The starting design is a 228-residue antibody Fv that sits against a helix and neighbouring strands of its target, a SiaC family regulatory phosphoprotein domain-containing protein from Bacteroidota. All structures and binding changes described here come from computational prediction, not measurement.

Target sequence: MPEKLIIDSTEDTPKVIFDAENKIFQISERSLPENAIGFYESLLNWLTQYSKNPIELTIFDFKLEYFNTASAKQIAKILLILENIGKKKNVVINWYFKKEDADMLSSGTRFSKLINLNFNFAEY

Starting design: VH: QVQLVQSGAEVKKPGASVKVSCKAFGYTFTDYFIHWVRQAPGQGLEWVGWINPEDGSTKYAQKFQGRVTMTRDTSISTAYMELSRLRSDDTAVYYCARDLEKDDPGIFAVWGQGTMVTVSS VL: DIQMTQSPSSVSASVGDRVTIACRASQDIYKFLNWYQQRPGKAPQLLIYAADKLQSGVPSRFSGSGSGTDFTLTINSLQPEDFATYYCQQDFQLPTTFGGGTKLEIK

In silico complex, binder last:
Amino acid sequence: MPEKLIIDSTEDTPKVIFDAENKIFQISERSLPENAIGFYESLLNWLTQYSKNPIELTIFDFKLEYFNTASAKQIAKILLILENIGKKKNVVINWYFKKEDADMLSSGTRFSKLINLNFNFAEY
Amino acid sequence: QVQLVQSGAEVKKPGASVKVSCKAFGYTFTDYFIHWVRQAPGQGLEWVGWINPEDGSTKYAQKFQGRVTMTRDTSISTAYMELSRLRSDDTAVYYCARDLEKDDPGIFAVWGQGTMVTVSS
Amino acid sequence: DIQMTQSPSSVSASVGDRVTIACRASQDIYKFLNWYQQRPGKAPQLLIYAADKLQSGVPSRFSGSGSGTDFTLTINSLQPEDFATYYCQQDFQLPTTFGGGTKLEIK
């Protein structure tokens, strides 16, 4: 089980909390990194190690106000790792969106149709 | 003109298999998902599944899992649906359909003309 | 699975009438609701998507409304070519599911 991964947000990069001991898995705020591959590399590496011995129920929260196209590709990779975990343990995705943000809701629904995981949609 | 053209009607016995084709015209075949939807005589519409022609990935409705196989041949812009171990309640018109938007399955903007599959003893 | 319930199952109306068709989802589907027209012996055709957006080439006498669980298709000034069966369909989650249909008969 990997050590927890905590990344503070910046103007253009999201807040990340990956803490398997406390069962917290969250990406929040805004994702507009200039180098999305570089930023998300540590997240993907962490999740790959976690996938070797995941806990019984992973509840993963996406609470993003916005993300660009480059981030969407990285989010898709995160979801593919979680889908593979979902083959042997329980994984649930909580996709948060603001009431007026039809685009964020649509993004989540597109992922939910392509990824074989249970998505819950929650307005905030 | 965007168009989907399906293979002709089929008559099969119970226990057989059927393979229906759907040829795409007027757009880049690999850009959009192809869905299969069926309609039993006098009944409503039932989604069978989709195929992504770009990579060949599929998703099937649970009731068809294990009996349906969706494939494609990108060299001739053609999708296929094969349904095995046919029974009389598989008698239906089978439609292929294309989505309205790239990579966003669920809004069926273009439909094939339908293929009648009759399963009788 | 999300169940879609249409009402009425059939309706008879005259040319020039205003007709409404209802569709109810078993859970919140937001605006992920589409409407199709199927004429006898023909494939369905998309009329309305995203609850209220008119598909290209569809006459403006067709309109859709609603969100959440309750949706309506409205046909203003009914024409003879509107004789058909109408289906709603949710595309919020897979499997995508259809209502049972509403047969519109013109009298």

Binder residues carry the prefix HC (heavy chain) or LC (light chain), and unprefixed residues belong to the target. Numbering is sequential along each chain and follows no antibody scheme.

At the outset, target Lys113 forms salt bridges with HC Asp104 and LC Asp91, hydrogen-bonds to the backbones of HC Pro105 and LC Asp91, and lies against HC Pro105 and LC Leu94. HC Asp104 also pairs with Arg110, while HC Phe33 and HC Pro105 cover Leu114. Among the light-chain aromatics, LC Tyr30 meets Phe97 and Leu105, LC Phe32 meets Leu105, Ser106 and Thr109, and LC Phe92 meets Thr109 and Phe121. Each round is compared with the parent, the best design up to that point.

## Round 1: LC F32Y and LC Q93K

This variant's predicted engagement with the target intensifies, and both replacements are carried forward. In CDR-L1, LC Tyr32 keeps an aromatic ring against Leu105 and Thr109 but leaves Ser106. In CDR-L3, LC Lys93 grazes Phe119, whereas the glutamine has no stable partner. Elsewhere, HC Lys59 gains a hydrogen bond to the Ile115 backbone and HC Pro105 loses Leu114. The new bond may help, but neither replacement can be credited alone.

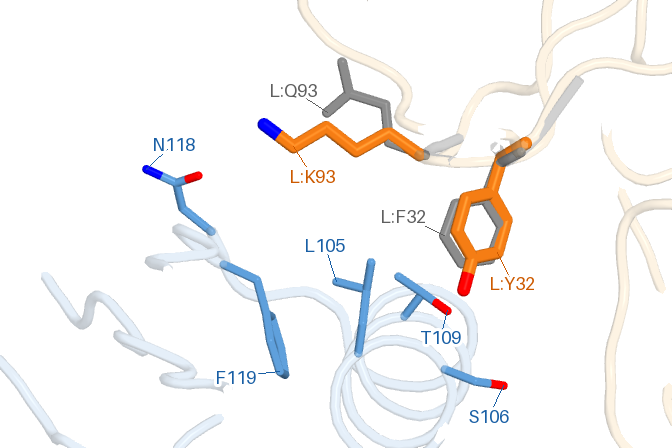
LC F32Y and LC Q93K near target Leu105, Thr109 and Phe119, with old side chains in gray, new ones in orange and target residues in blue. Throughout, dashed lines are the polar contacts of just the one model drawn; the text counts only contacts that most of the models share.

## Round 2: HC K59T and LC K93Q

With these replacements, the binder is predicted to bind far less tightly, and the parent stands. In the parent, HC Lys59 reaches from CDR-H2 to the Ile115 backbone and LC Lys93 brushes Phe119. The variant cannot be placed reliably, so its contacts are unknown. Because LC Gln93 only restores the starting residue, suspicion falls on the short, branched threonine, although it is not tested alone.

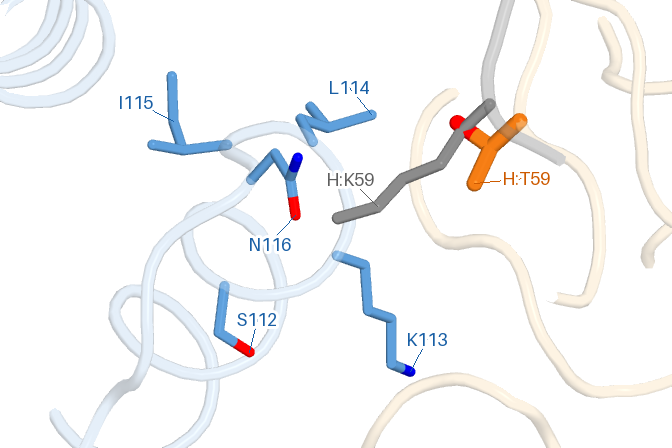
HC K59T beside the target segment from Ser112 to Asn116.

## Round 3: HC P105Y and LC L94N

Interaction with the target is expected to be strongly disfavoured, and neither replacement is kept. In CDR-H3, HC Tyr105 preserves the proline's contacts with Lys113 and adds Leu114. LC Asn94 stays against Lys113, as the leucine does, and gains a hydrogen bond to its backbone. These contacts do not explain the decline. Losing the proline's rigidity or partly burying a polar amide may be costly.

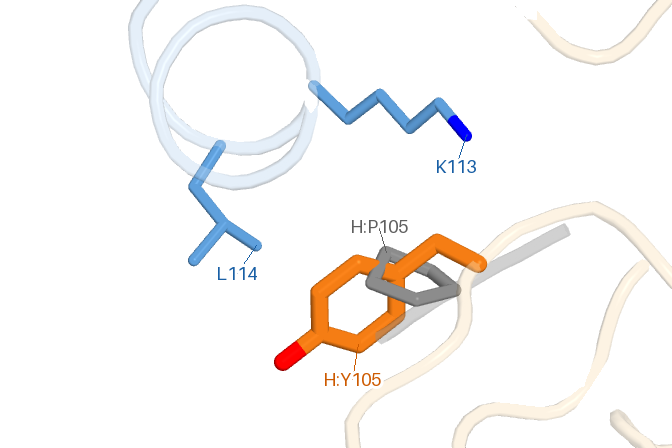
HC P105Y with target Lys113 and Leu114.

## Round 4: HC D104G and LC K93S

Relative to the parent, this variant is predicted to bind worse, and it is set aside. Glycine removes the HC Asp104 salt bridges to Arg110 and Lys113, leaving only faint contact with Arg110. LC Ser93 skims Lys113 instead of Phe119, and HC Lys59 loses its bond to Ile115. Removing a carboxylate from this basic patch is a plausible cause, though the serine may contribute.

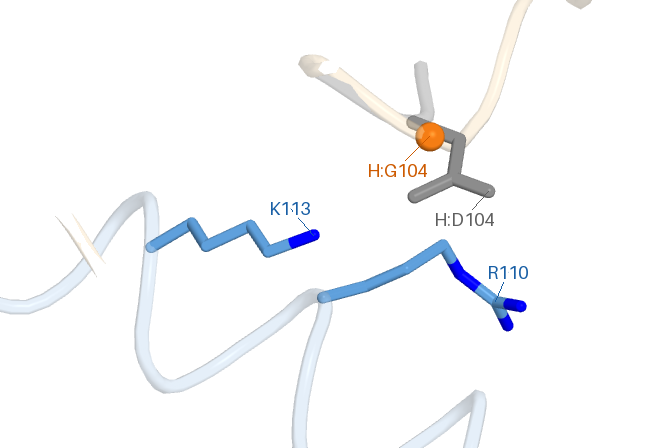
HC D104G with target Arg110 and Lys113.

## Round 5: HC K59E and LC F92Y

The variant's modelled engagement fades sharply, so the parent is retained. No dependable binding arrangement emerges. Glutamate reverses the charge of HC Lys59 and cannot donate its hydrogen bond to Ile115, while tyrosine adds a hydroxyl to the ring that rests on Thr109 and Phe121 in the parent. Either change could be responsible.

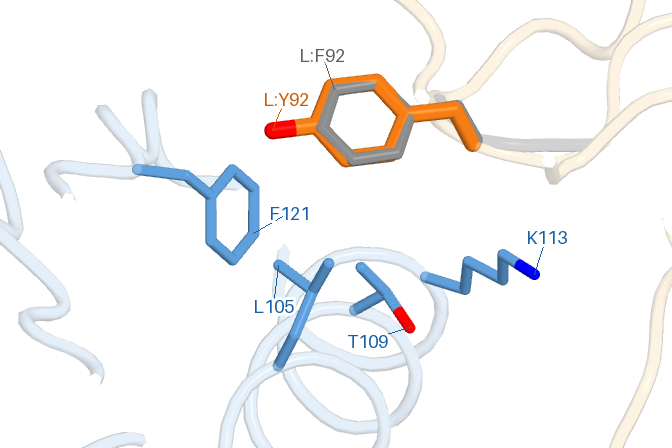
LC F92Y, overlaid on the parent's pose, near target Thr109 and Phe121.

## Round 6: HC D104E and LC Y32N

With this pair, the modelled binder appears to hold the target much less tightly, and both replacements are dropped. Its position is too uncertain to assign contacts. Glutamate keeps the charge of HC Asp104, but its extra methylene may misalign the pairing with Arg110 and Lys113. Asparagine removes the broad ring that LC Tyr32 lays over Leu105 and Thr109.

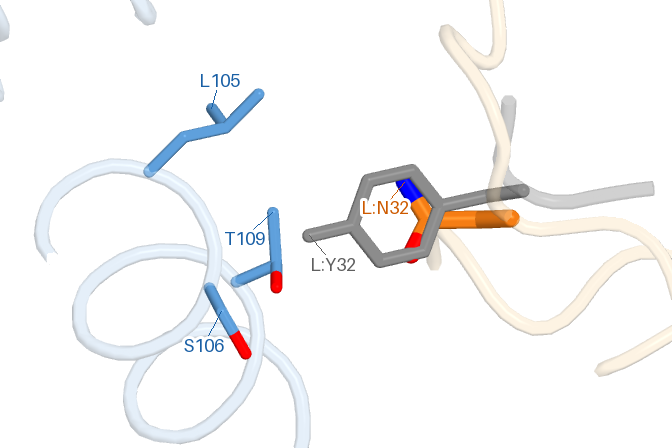
LC Y32N with target Leu105, Ser106 and Thr109.

## Round 7: HC D104E and LC Y30L

Under these replacements, interaction is predicted to be heavily disfavoured, and the parent stays. Again, the complex has no trustworthy geometry. Leucine is hydrophobic but lacks the flat face that LC Tyr30 offers Phe97 and Leu105. Both variants with HC D104E fare badly, which may reflect tight spacing at Arg110 and Lys113, but each also loses a CDR-L1 aromatic.

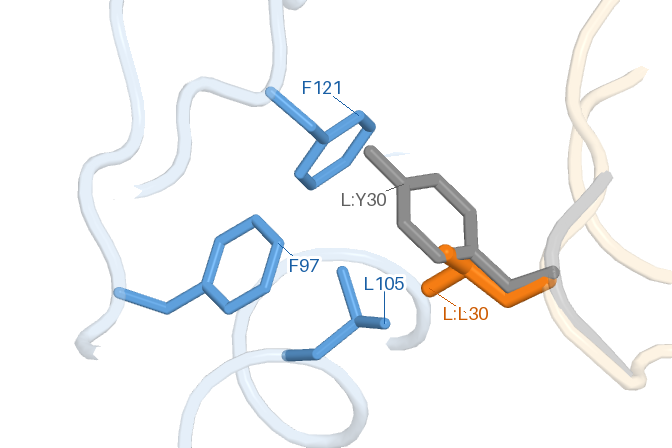
LC Y30L, superimposed on the parent's pose, near target Phe97, Leu105 and Phe121.

## Round 8: LC F92L and LC K93R

Compared with the parent, this variant is expected to bind worse and is not adopted. LC Leu92 only brushes Thr109, Ser112 and Lys113, whereas phenylalanine sits against Thr109 and Phe121. LC Arg93 replaces the lysine's marginal contact with a hydrogen bond to the Phe119 backbone and leans on Phe121. These gains apparently fail to offset the missing ring.

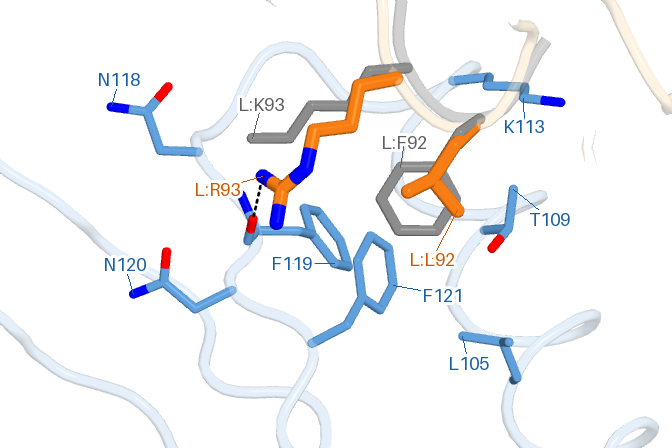
LC F92L and LC K93R with target Thr109, Lys113, Phe119 and Phe121.

## Round 9: HC F33L and HC N52G

This variant's computed engagement strengthens, and it becomes the parent. In CDR-H1, HC Leu33 touches Leu114 more lightly than phenylalanine does, while HC Pro105 regains its contact with that residue. HC position 52, in CDR-H2, has no persistent target contact before or after. The smaller residues may let the heavy-chain loops settle around Leu114, but their separate effects are unresolved.

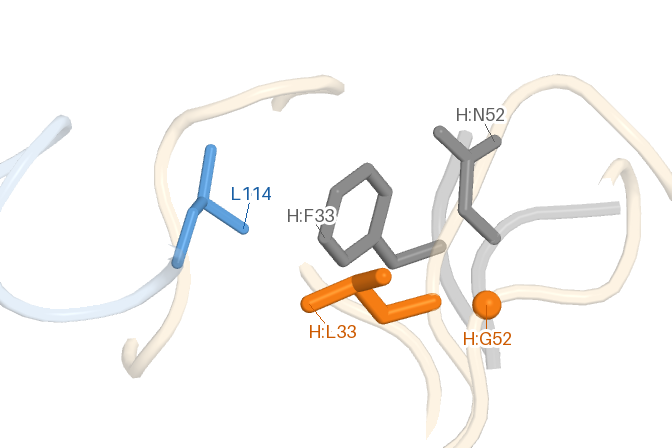
HC F33L and HC N52G with target Leu114.

## Round 10: HC K59H and HC K102E

With these replacements, the binder is predicted to bind more tightly, and both are carried forward. In the current parent, HC Lys59 bonds to the Ile115 backbone and lies against Asn116. Histidine keeps only the Asn116 contact, so that hydrogen bond seems dispensable. HC position 102, in CDR-H3, has no lasting target contact as either residue. Direct contacts therefore leave the gain unexplained, although a more negative loop may complement Arg110 and Lys113 at a distance.

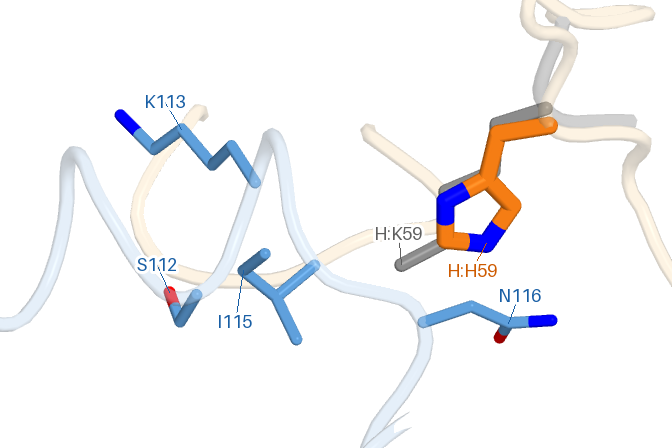
HC K59H near target Ile115 and Asn116.

## Round 11: LC Y30K and LC D91Q

Interaction with the target is computed to be strongly disfavoured, leaving the parent unchanged. The variant finds no well-defined placement. Lysine puts a flexible, charged chain where LC Tyr30 meets hydrophobic Phe97 and Leu105, and glutamine removes the charge through which LC Asp91 pairs with Lys113. Both are plausible liabilities.

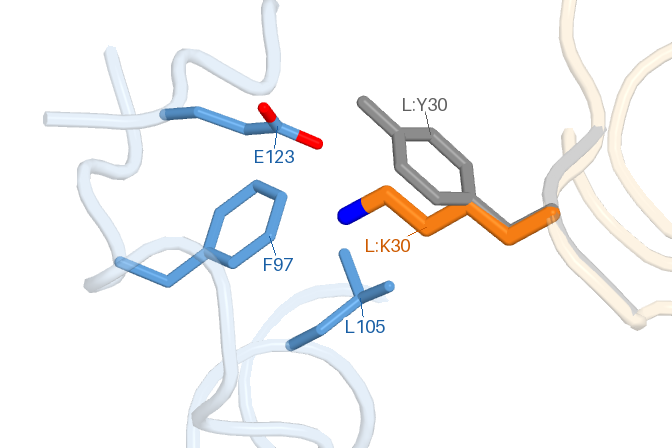
LC Y30K, laid onto the parent's pose, near target Phe97, Leu105 and Glu123.

## Round 12: HC H59K and LC Y30N

Relative to the parent, predicted binding is worse, and neither replacement is retained. The restored HC Lys59 keeps the Asn116 contact and adds hydrogen bonds to the Ser112 and Ile115 backbones. LC Asn30 still meets Leu105 but no longer reaches Phe97, and HC Asp104 loses its salt bridge to Lys113. The added bonds seem not to compensate for the lost aromatic and ionic contacts.

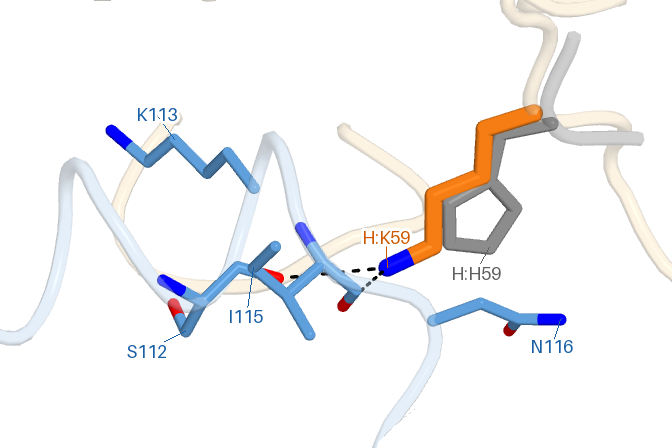
HC H59K near target Ser112, Ile115 and Asn116.

## Round 13: LC D91W and LC F92Y

The variant's predicted engagement falls steeply, and the parent remains. LC Trp91 preserves the backbone hydrogen bond to Lys113 but forfeits the aspartate's salt bridge. LC Tyr92 contacts Thr109 and Phe121 just as phenylalanine does. Exchanging a small acid for a bulky ring is the more visible explanation, yet LC F92Y also accompanies the large decline in round 5, so its hydroxyl cannot be assumed harmless.

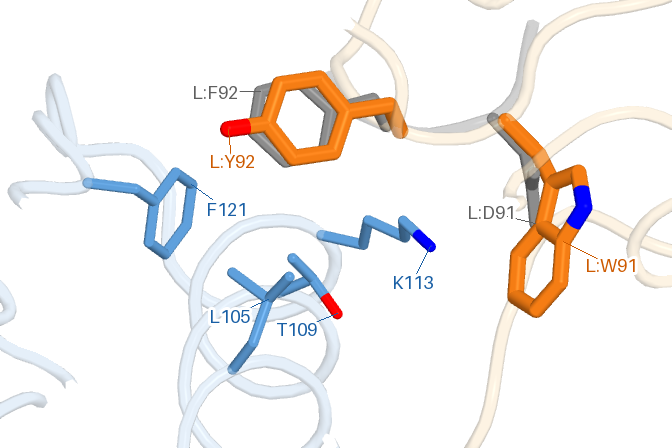
LC D91W and LC F92Y with target Thr109, Lys113 and Phe121.

## Round 14: HC P105Y and LC L94N

With this pair placed in the current parent, the binder is expected to bind less tightly, and the pair is discarded. HC Tyr105 keeps the proline's contacts with Lys113 and Leu114 and extends to Arg110. LC Asn94 again adds a bond to the Lys113 backbone, and LC Lys93 gains one to the Phe119 backbone. However, HC Asp104 loses its packing against Arg110 and its salt bridges to Arg110 and Lys113. Altered loop geometry could account for both this round and round 3, although the salt bridges survive there.

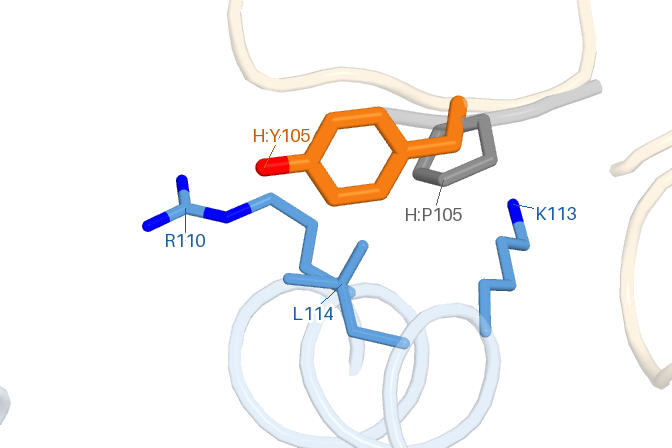
HC P105Y with target Arg110, Lys113 and Leu114.

## Round 15: LC Y32N and LC L94I

Under these replacements, interaction is predicted to be greatly disfavoured, and the parent is kept. In this parent, LC Tyr32 rests on Leu105 and Thr109 and hydrogen-bonds to the latter, whereas LC Asn32 makes no sustained contact. LC Ile94 maintains the leucine's contact with Lys113. Loss of the tyrosine is the likelier cause, consistent with round 6, though neither round isolates it.

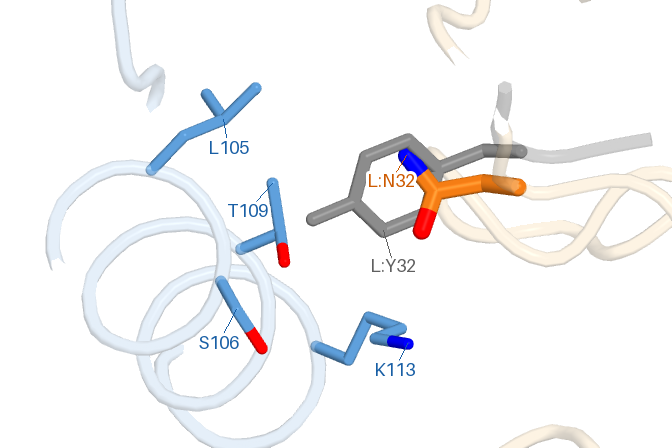
LC Y32N near target Leu105, Ser106, Thr109 and Lys113.

## Final design and target preferences

The best design is that of round 10, carrying HC F33L, HC N52G, HC K59H, HC K102E, LC F32Y and LC Q93K. It is predicted to bind far better than the starting design, and its interface is modelled with confidence.

Final design: VH: QVQLVQSGAEVKKPGASVKVSCKAFGYTFTDYLIHWVRQAPGQGLEWVGWIGPEDGSTHYAQKFQGRVTMTRDTSISTAYMELSRLRSDDTAVYYCARDLEEDDPGIFAVWGQGTMVTVSS VL: DIQMTQSPSSVSASVGDRVTIACRASQDIYKYLNWYQQRPGKAPQLLIYAADKLQSGVPSRFSGSGSGTDFTLTINSLQPEDFATYYCQQDFKLPTTFGGGTKLEIK

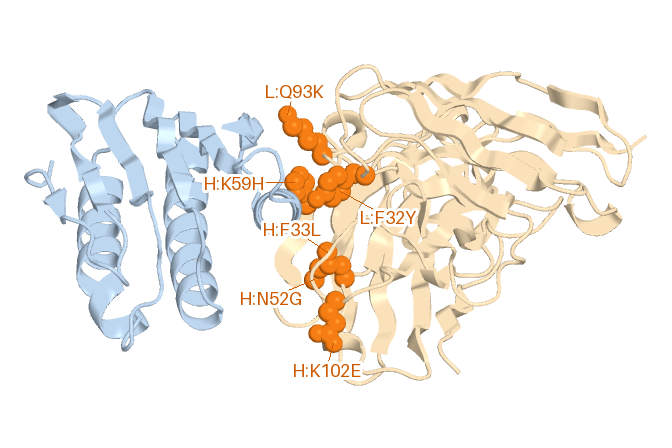
The final complex, with the target in pale blue, the binder in pale orange and side chains that differ from the start as orange spheres.

The predictions favour acidic side chains facing the target's basic helix: HC Asp104 for Arg110 and Lys113, LC Asp91 for Lys113, and HC Glu101, which pairs with Arg110 in the final complex. Around these, they favour rigid HC Pro105 and hydrophobic LC Leu94, with HC Trp50 covering Leu114 and bonding to the Lys113 backbone. The adjoining surface of Phe97, Leu105, Thr109 and Phe121 is best served by the aromatic rings of LC Tyr30, LC Tyr32 and LC Phe92.

Predicted gains come from pairs of replacements that preserve this core, including smaller residues at HC positions 33 and 52, and HC His59 together with HC Glu102. Because replacements are always paired, single-position preferences remain inferences. On that basis, the changes to avoid are removing or lengthening the core aspartates, exchanging the light-chain rings for aliphatic, small polar or charged residues, combining HC Tyr105 with LC Asn94, and giving up ring contacts or salt bridges for extra hydrogen bonds to the target backbone.